The target is a PEP-CTERM protein-sorting domain-containing protein from Massilia, possibly just one domain of it: MKSNNALPKPALLATLLLSVVMPAHAEITVFTNEASFLSAVQAAGTDRFDDLPTSELEAQLSRTAGAYGYRINAGPGDGGFFPVMNNGDVYLAPTLASDVVSFSAFSLGVFGFGGSFFATDAYGSYVSGRTIELTAMDGSGSTSYTLEGSSPTSFLGFLSTNPLTEVSLRTIGEQGNVYWATANDVVLAVPEPSAYAMFLVGAGIAACSVRRRRRVPYTSAK

Our starting point is a 66-residue helical minibinder: DEEKEKMKSEKRAAKFLLKHVKKNGDDDDDEIIEEIEELYKKFEKAPDDGDSELFEEIMRLIAEIQ

Computed backbone of the complex, before any changes:
Amino acid sequence: MKSNNALPKPALLATLLLSVVMPAHAEITVFTNEASFLSAVQAAGTDRFDDLPTSELEAQLSRTAGAYGYRINAGPGDGGFFPVMNNGDVYLAPTLASDVVSFSAFSLGVFGFGGSFFATDAYGSYVSGRTIELTAMDGSGSTSYTLEGSSPTSFLGFLSTNPLTEVSLRTIGEQGNVYWATANDVVLAVPEPSAYAMFLVGAGIAACSVRRRRRVPYTSAK
Amino acid sequence: DEEKEKMKSEKRAAKFLLKHVKKNGDDDDDEIIEEIEELYKKFEKAPDDGDSELFEEIMRLIAEIQ
């Protein structure tokens, strides 16, 4: 313990602020309900893939979802994509089942990512009872979520406290019949401000409470 | 029409399954995979109102690999 009690109040407050405002661990929250996800975000933009031709495409696609730009890759086999029209929707699937579909290169600092993810056969028809895995990554870590038996109406979303760097979509295992990891209605977003404002206000209040507990009456120097 | 949509679906399925067997095939399958590729090139260029005989042969050959 330093015996120097002459430390300036600003230095002591700065030390306490650093202690109170410790770097938060990155946290990626998973949502399986679309309404709950949309309530936790703002400025959501959706890419419905309706402009994609139902033909073979390159293994790297440049996309937009509202105001957000992003990239979709199929790799490492670079098999490309082959969208399909199904019941008025355009589904996106990699042509090579073993390729991982990666969503990355997000513009404007994307914190929320969601959509419908499910399995299809070679014709592009939904296949029930298959397992798909998504992994969301930010600069400090990752969170994986396994979808068992998701359907074209299912939803999965991720909301990170940091900008997302990548979300990957892949099949898990091929036991007998091959299937393809399929995406629809990709949603990109940023956090709803009140969630982050509450965190910052709480930390600021705690720091101000420690700083503001000075002994005002003792200024009478008795 | 319905016939065109069926043929588009068949062309997609043939492509997906061909890529799958090429990825997972061994050296013993190379000749049959080449035959499937030649059939697919013909099928891809076939009119949308053509018959499915090319598709059926492609699927039969793919089944022999599986």

The site is mostly loops. The target offers aromatic rings at Phe82 and Tyr123, a small nonpolar surface at Ala122 and a negative charge at Glu56, with Thr95, Leu96 and Val178 also on loops and Val84 and Trp180 on strands. The binder meets it mainly through its first helix.

Every structure and binding effect here is computed with a model, and none is measured. We compare each design with the best so far, which we call the parent sequence.

## Design 1: Leu17Gly

We begin on the binder's first helix, where Leu17 rests against the target's Ala122. Note that Leu17Gly is expected to weaken the complex greatly. The model finds no reliable placement for this binder. Glycine removes the side chain and tends to loosen a helix, and either could be responsible. We keep leucine.

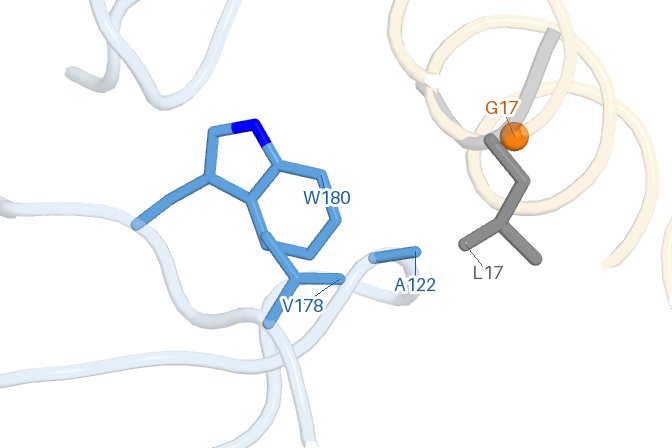
Leu17Gly on the parent's pose near Ala122, Val178 and Trp180, with the old side chain gray, the new one orange and target residues blue. These views use one predicted model apiece and draw its polar contacts as dashes; the text follows the consensus of the predictions, so the two can differ.

## Design 2: Phe16Val/Leu17Tyr

The binder's Phe16 lies among the target's Phe82, Pro94, Thr95, Ala122 and Trp180, while Leu17 touches Ala122. Upon Phe16Val/Leu17Tyr, the complex is predicted to form about as readily. Valine loses Phe82 and Pro94, but tyrosine extends to Val178 and Trp180, and the binder's Lys19 gains a salt bridge with Glu56. Gains may offset losses, though we cannot separate the swaps. The parent sequence stays.

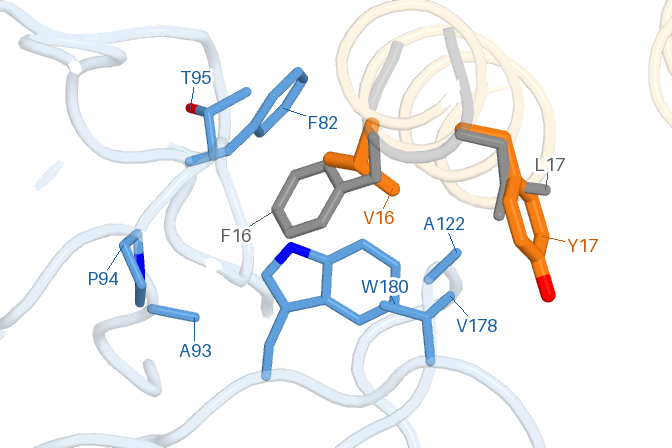
Phe16Val/Leu17Tyr with the target's Phe82, Pro94, Thr95, Ala122, Val178 and Trp180.

## Design 3: Arg12Lys/Phe55Tyr

The binder's Arg12 hydrogen-bonds to the target backbone at Phe82 and Ala122 and lies against Phe82 and Val84. Phe55, on the third helix, touches the target's Tyr123. In the prediction, Arg12Lys/Phe55Tyr is highly unfavorable for binding, and no dependable arrangement emerges. Lysine keeps the charge but lacks arginine's broad fan of hydrogen-bond donors. That could matter, as could the added hydroxyl at 55. We drop both swaps.

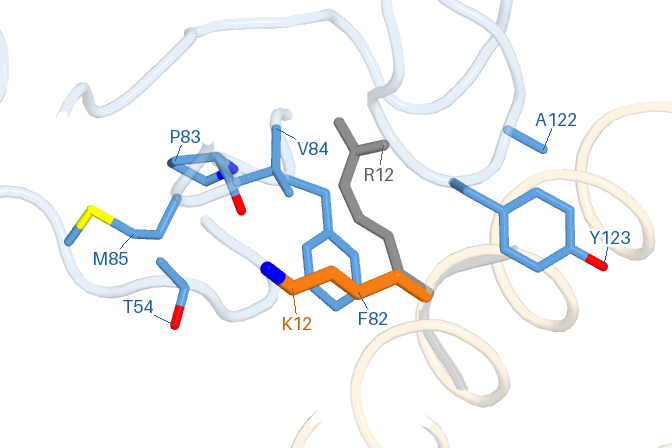
Arg12Lys on the parent's pose, near the target's Phe82, Val84, Ala122 and Tyr123.

## Design 4: Ser9Leu

Ser9, on the binder's first helix, only grazes the target's Tyr123. Ser9Leu is expected to weaken the complex severely, and the model cannot settle on how the chains meet. Perhaps leucine is too bulky here, so that even a lightly touching position has a size limit. Serine stays.

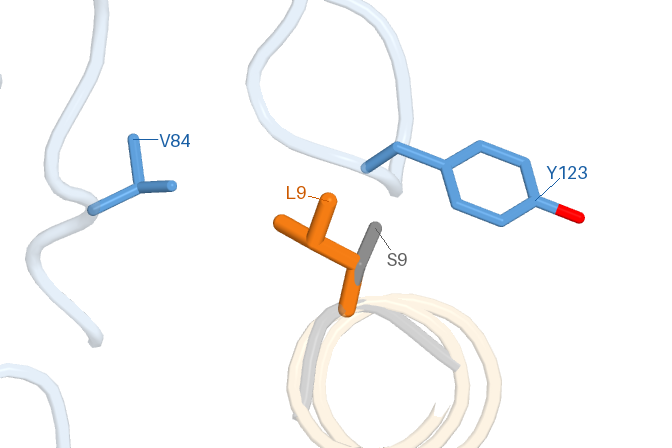
Ser9Leu on the parent's pose, beside the target's Val84 and Tyr123.

## Design 5: Leu17Ile/Glu44Asp

The binder's Leu17 touches Ala122, and its Glu44, on the second helix, sits near the like charge of the target's Glu56. With Leu17Ile/Glu44Asp, the modelled complex forms far less readily, and its geometry is uncertain. Isoleucine branches close to the backbone, which may suit this helix poorly, while aspartate keeps the negative charge and is a weaker helix former. We cannot assign the blame, and keep neither.

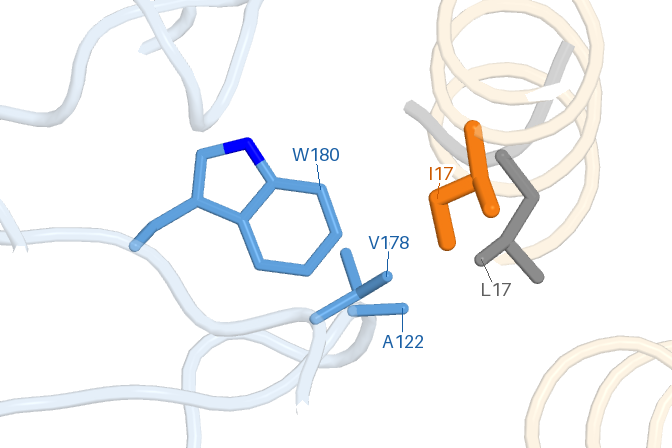
Leu17Ile with the target's Ala122, Val178 and Trp180.

## Design 6: Asp27Glu/Gln66Leu

Asp27 is in the binder's second helix and Gln66 is its last residue, and neither has a lasting contact with the target. Asp27Glu/Gln66Leu is predicted to be favorable for binding. The new residues also stay clear of the target, so contacts do not explain the gain. An effect on the binder's own fold is conceivable. Both swaps enter the parent sequence.

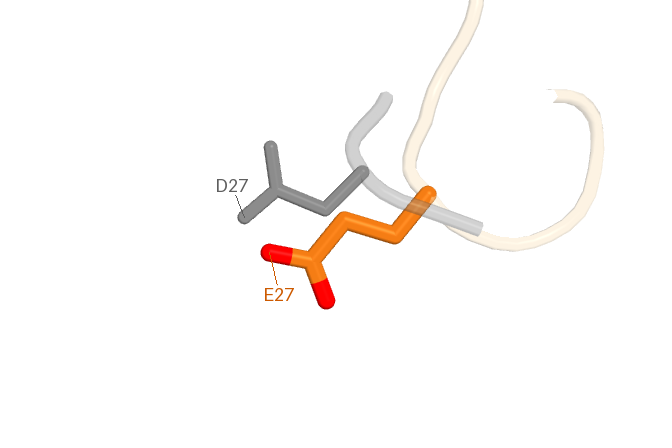
Asp27Glu, with no target residue near enough to draw.

## Design 7: Arg12Met/Phe16His

Back at the interface, the binder's Arg12 bonds to the target backbone, and Phe16 sits among Phe82, Trp180 and their neighbors. Arg12Met/Phe16His is expected to weaken the complex.

Methionine touches the target's Thr54, Val84, Met85 and Tyr123 but cannot make arginine's hydrogen bonds. Histidine stays against Phe82 and Trp180, and hydrogen-bonds to Trp180 and the Pro94 backbone. Elsewhere, the binder's Leu17 and His20 gain contacts, while Lys15 loses its salt bridge to Glu56 and Lys19 its bond to the Gly79 backbone. The new contacts apparently fail to replace the old, and we discard the pair.

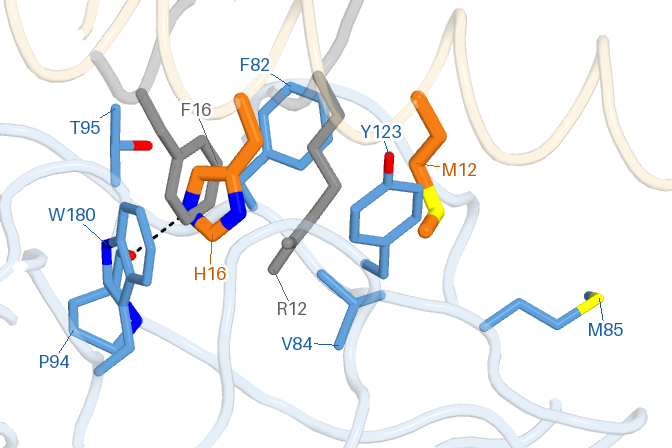
Arg12Met/Phe16His with the target's Phe82, Val84, Met85, Pro94, Tyr123 and Trp180.

## Design 8: Phe16Leu

Now the binder's Phe16, which touches Phe82, Pro94, Thr95, Ala122 and Trp180, changes alone. Upon Phe16Leu, the complex is predicted to form more readily. Leucine retains those partners except Pro94, and the binder's Lys19 lets go of the Gly79 backbone. With contacts only lost, the likely explanation is fit: a smaller, flexible nonpolar side chain may settle here more comfortably than a rigid ring. Leu16 joins the parent sequence.

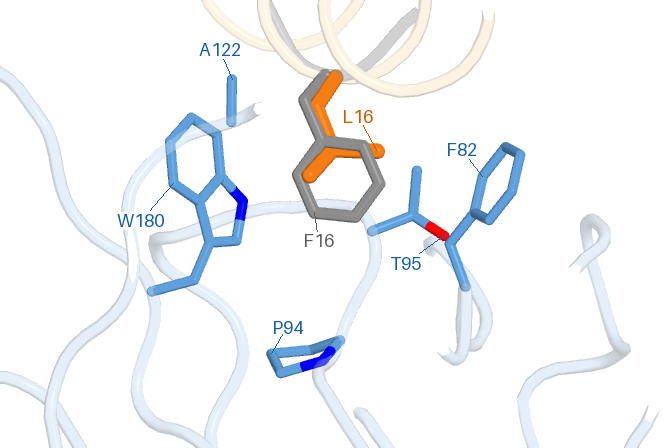
Phe16Leu among the target's Phe82, Pro94, Thr95, Ala122 and Trp180.

## Design 9: Asp1Ser/Leu17Tyr

The binder's Asp1 has no steady partner on the target, and Leu17 still touches Ala122. Asp1Ser/Leu17Tyr is computed to be roughly neutral for binding. Ser1 stays off the interface, Tyr17 again adds Val178 and Trp180, and the binder's Lys19 regains the Gly79 backbone. There seems to be room for a ring at 17, without a clear reward. The parent sequence is unchanged.

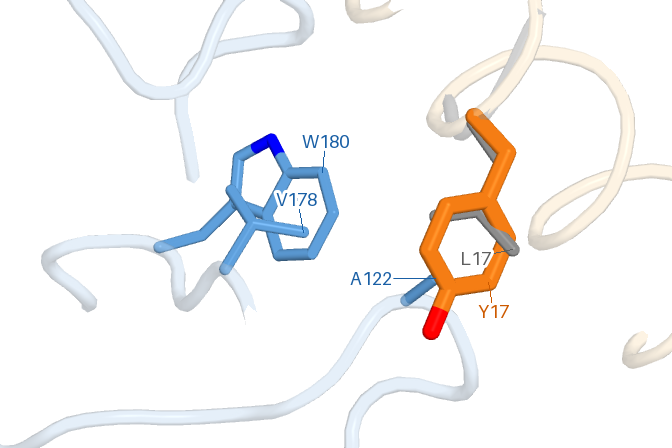
Leu17Tyr beside the target's Ala122, Val178 and Trp180.

## Design 10: Arg12Tyr

Here we change only the binder's Arg12, with its bonds to the Phe82 and Ala122 backbone. Note that Arg12Tyr is expected to weaken the complex sharply. No trustworthy bound structure results. A stiff, neutral ring with one hydroxyl probably cannot span those backbone groups as arginine does, so we retain arginine.

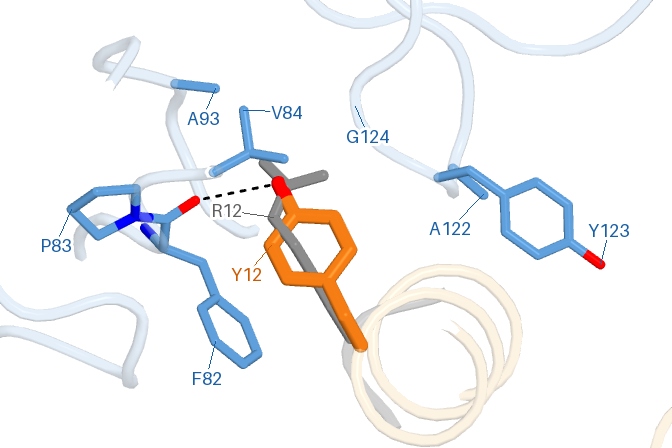
Arg12Tyr on the parent's pose, near the target's Phe82, Val84, Ala122 and Tyr123.

## Design 11: Glu10Gln

Glu10, on the binder's first helix, brushes the target's Tyr123. After Glu10Gln, the modelled complex forms about as readily as before. Glutamine makes the same glancing contact, which suggests that the charge matters little here. We stay with glutamate.

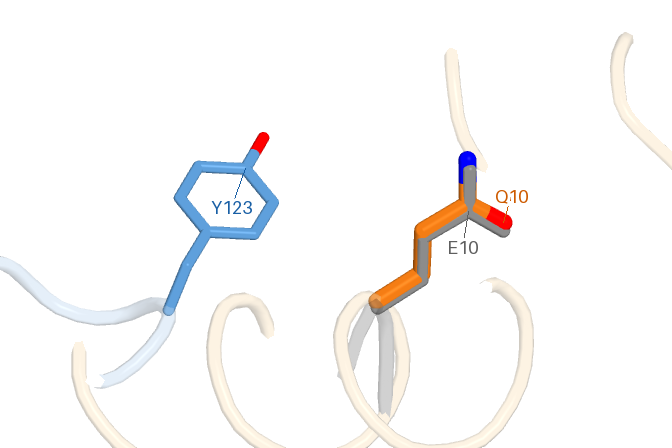
Glu10Gln next to the target's Tyr123.

## Design 12: Lys15Val/Leu17Ala

The binder's Lys15 lies along the target's Phe82 and Glu56, forming a salt bridge with the latter, and Leu17 meets Ala122. Lys15Val/Leu17Ala is predicted to be unfavorable for binding. Valine still touches both partners but has no charge to pair with Glu56, and alanine loses steady contact with the target. Either loss could account for the result, and neither swap is kept.

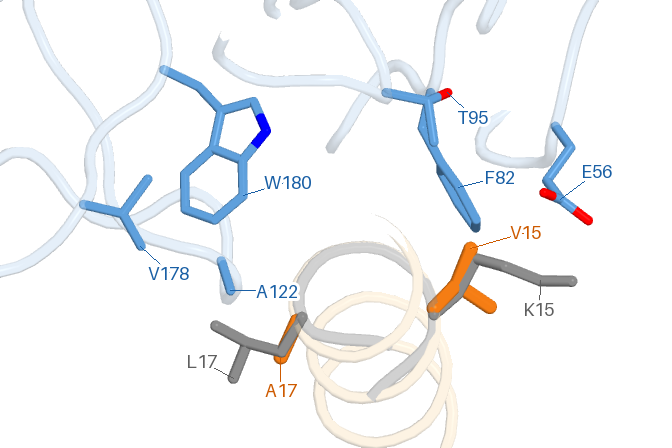
Lys15Val/Leu17Ala with the target's Glu56, Phe82, Ala122 and Trp180.

## Design 13: Phe55His

On the binder's third helix, Phe55 leans on the target's Tyr123. Phe55His is expected to leave the complex essentially unchanged. Histidine preserves the packing and adds a hydrogen bond to Tyr123, while the binder's Ser9 bonds to that residue's backbone. The new bonds may only repay the cost of taking polar groups out of water. We keep Phe55.

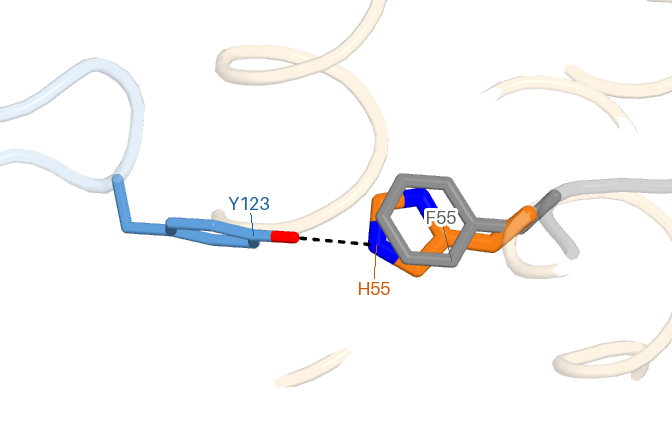
Phe55His against the target's Tyr123.

## Design 14: Gly25Ala

Gly25 sits in a binder loop, with no persistent target contact. Upon Gly25Ala, the complex is predicted to form about as readily. Alanine finds no partner either, and the loop seems to tolerate its methyl group. The parent sequence stands.

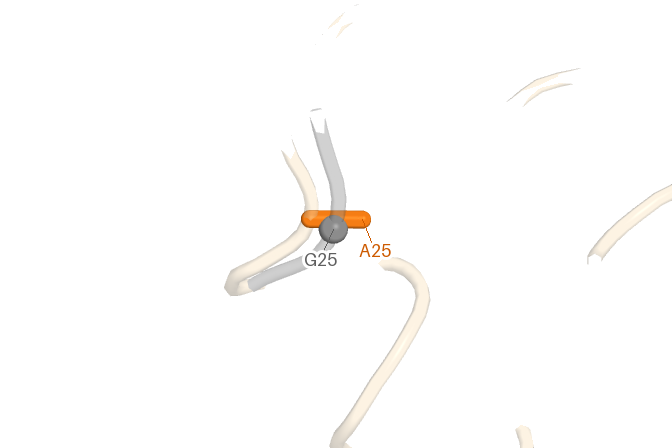
Gly25Ala, with no target residue within drawing distance.

## Design 15: Arg12Ile

The binder's Arg12 lies against Phe82 and Val84 while bonding to the target backbone. In the model, Arg12Ile is strongly unfavorable for binding. Isoleucine touches only Phe82, and although the binder's Leu17 gains Trp180, its Lys15 loses Phe82. Nonpolar packing seems a poor substitute for arginine's reach and hydrogen bonds, so we reject the swap.

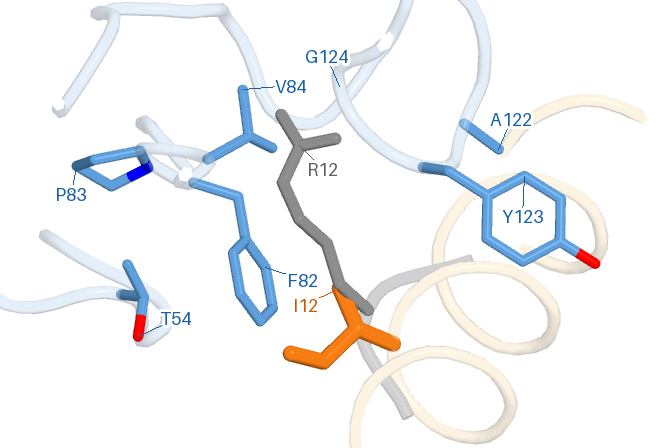
Arg12Ile near the target's Phe82, Val84, Ala122 and Tyr123.

## What this target wants

The best design carries Phe16Leu/Asp27Glu/Gln66Leu: DEEKEKMKSEKRAAKLLLKHVKKNGDEDDDEIIEEIEELYKKFEKAPDDGDSELFEEIMRLIAEIL

It is predicted to bind far better than the start, and the model is confident of its interface.

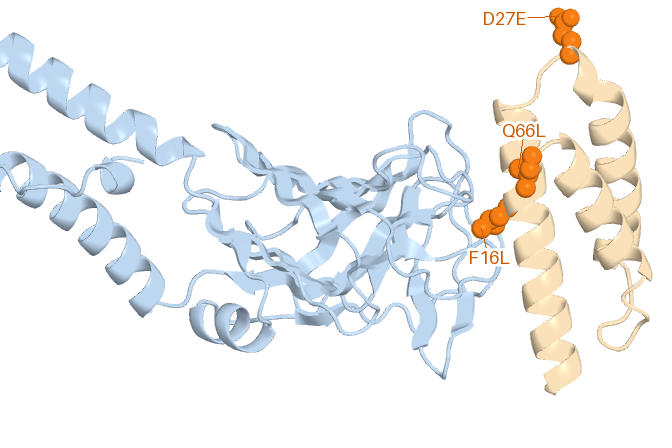
The final complex, with the target pale blue, the binder pale orange and side chains that differ from the start as orange spheres.

The predictions favor a first helix anchored by Arg12, bonded to the target backbone at Phe82 and Ala122. Every design replacing it falls behind, including those that change nothing else. Position 16 does best with leucine, nestled among Phe82, Thr95, Ala122 and Trp180. Position 17 appears to need a sizable side chain against Ala122, with leucine or tyrosine serving.

Around that core, the favored binder pairs Lys15 and Lys19 with the target's Glu56 and bonds Lys8 to Thr54. Ala13 sits against Ala122 and Tyr123, His20 meets Val178, and Lys23 meets Leu96. Position 55 offers Tyr123 a ring, either phenylalanine or histidine. The pair Glu27 and Leu66 is favored for reasons the contacts do not reveal.

The predictions argue against replacing Arg12, putting leucine's bulk at 9 or placing glycine at 17. They also caution against isoleucine or alanine at 17, tyrosine at 55 and removing the charge at 15, though these appear only alongside other swaps. Added contacts alone do not reliably improve predicted binding here.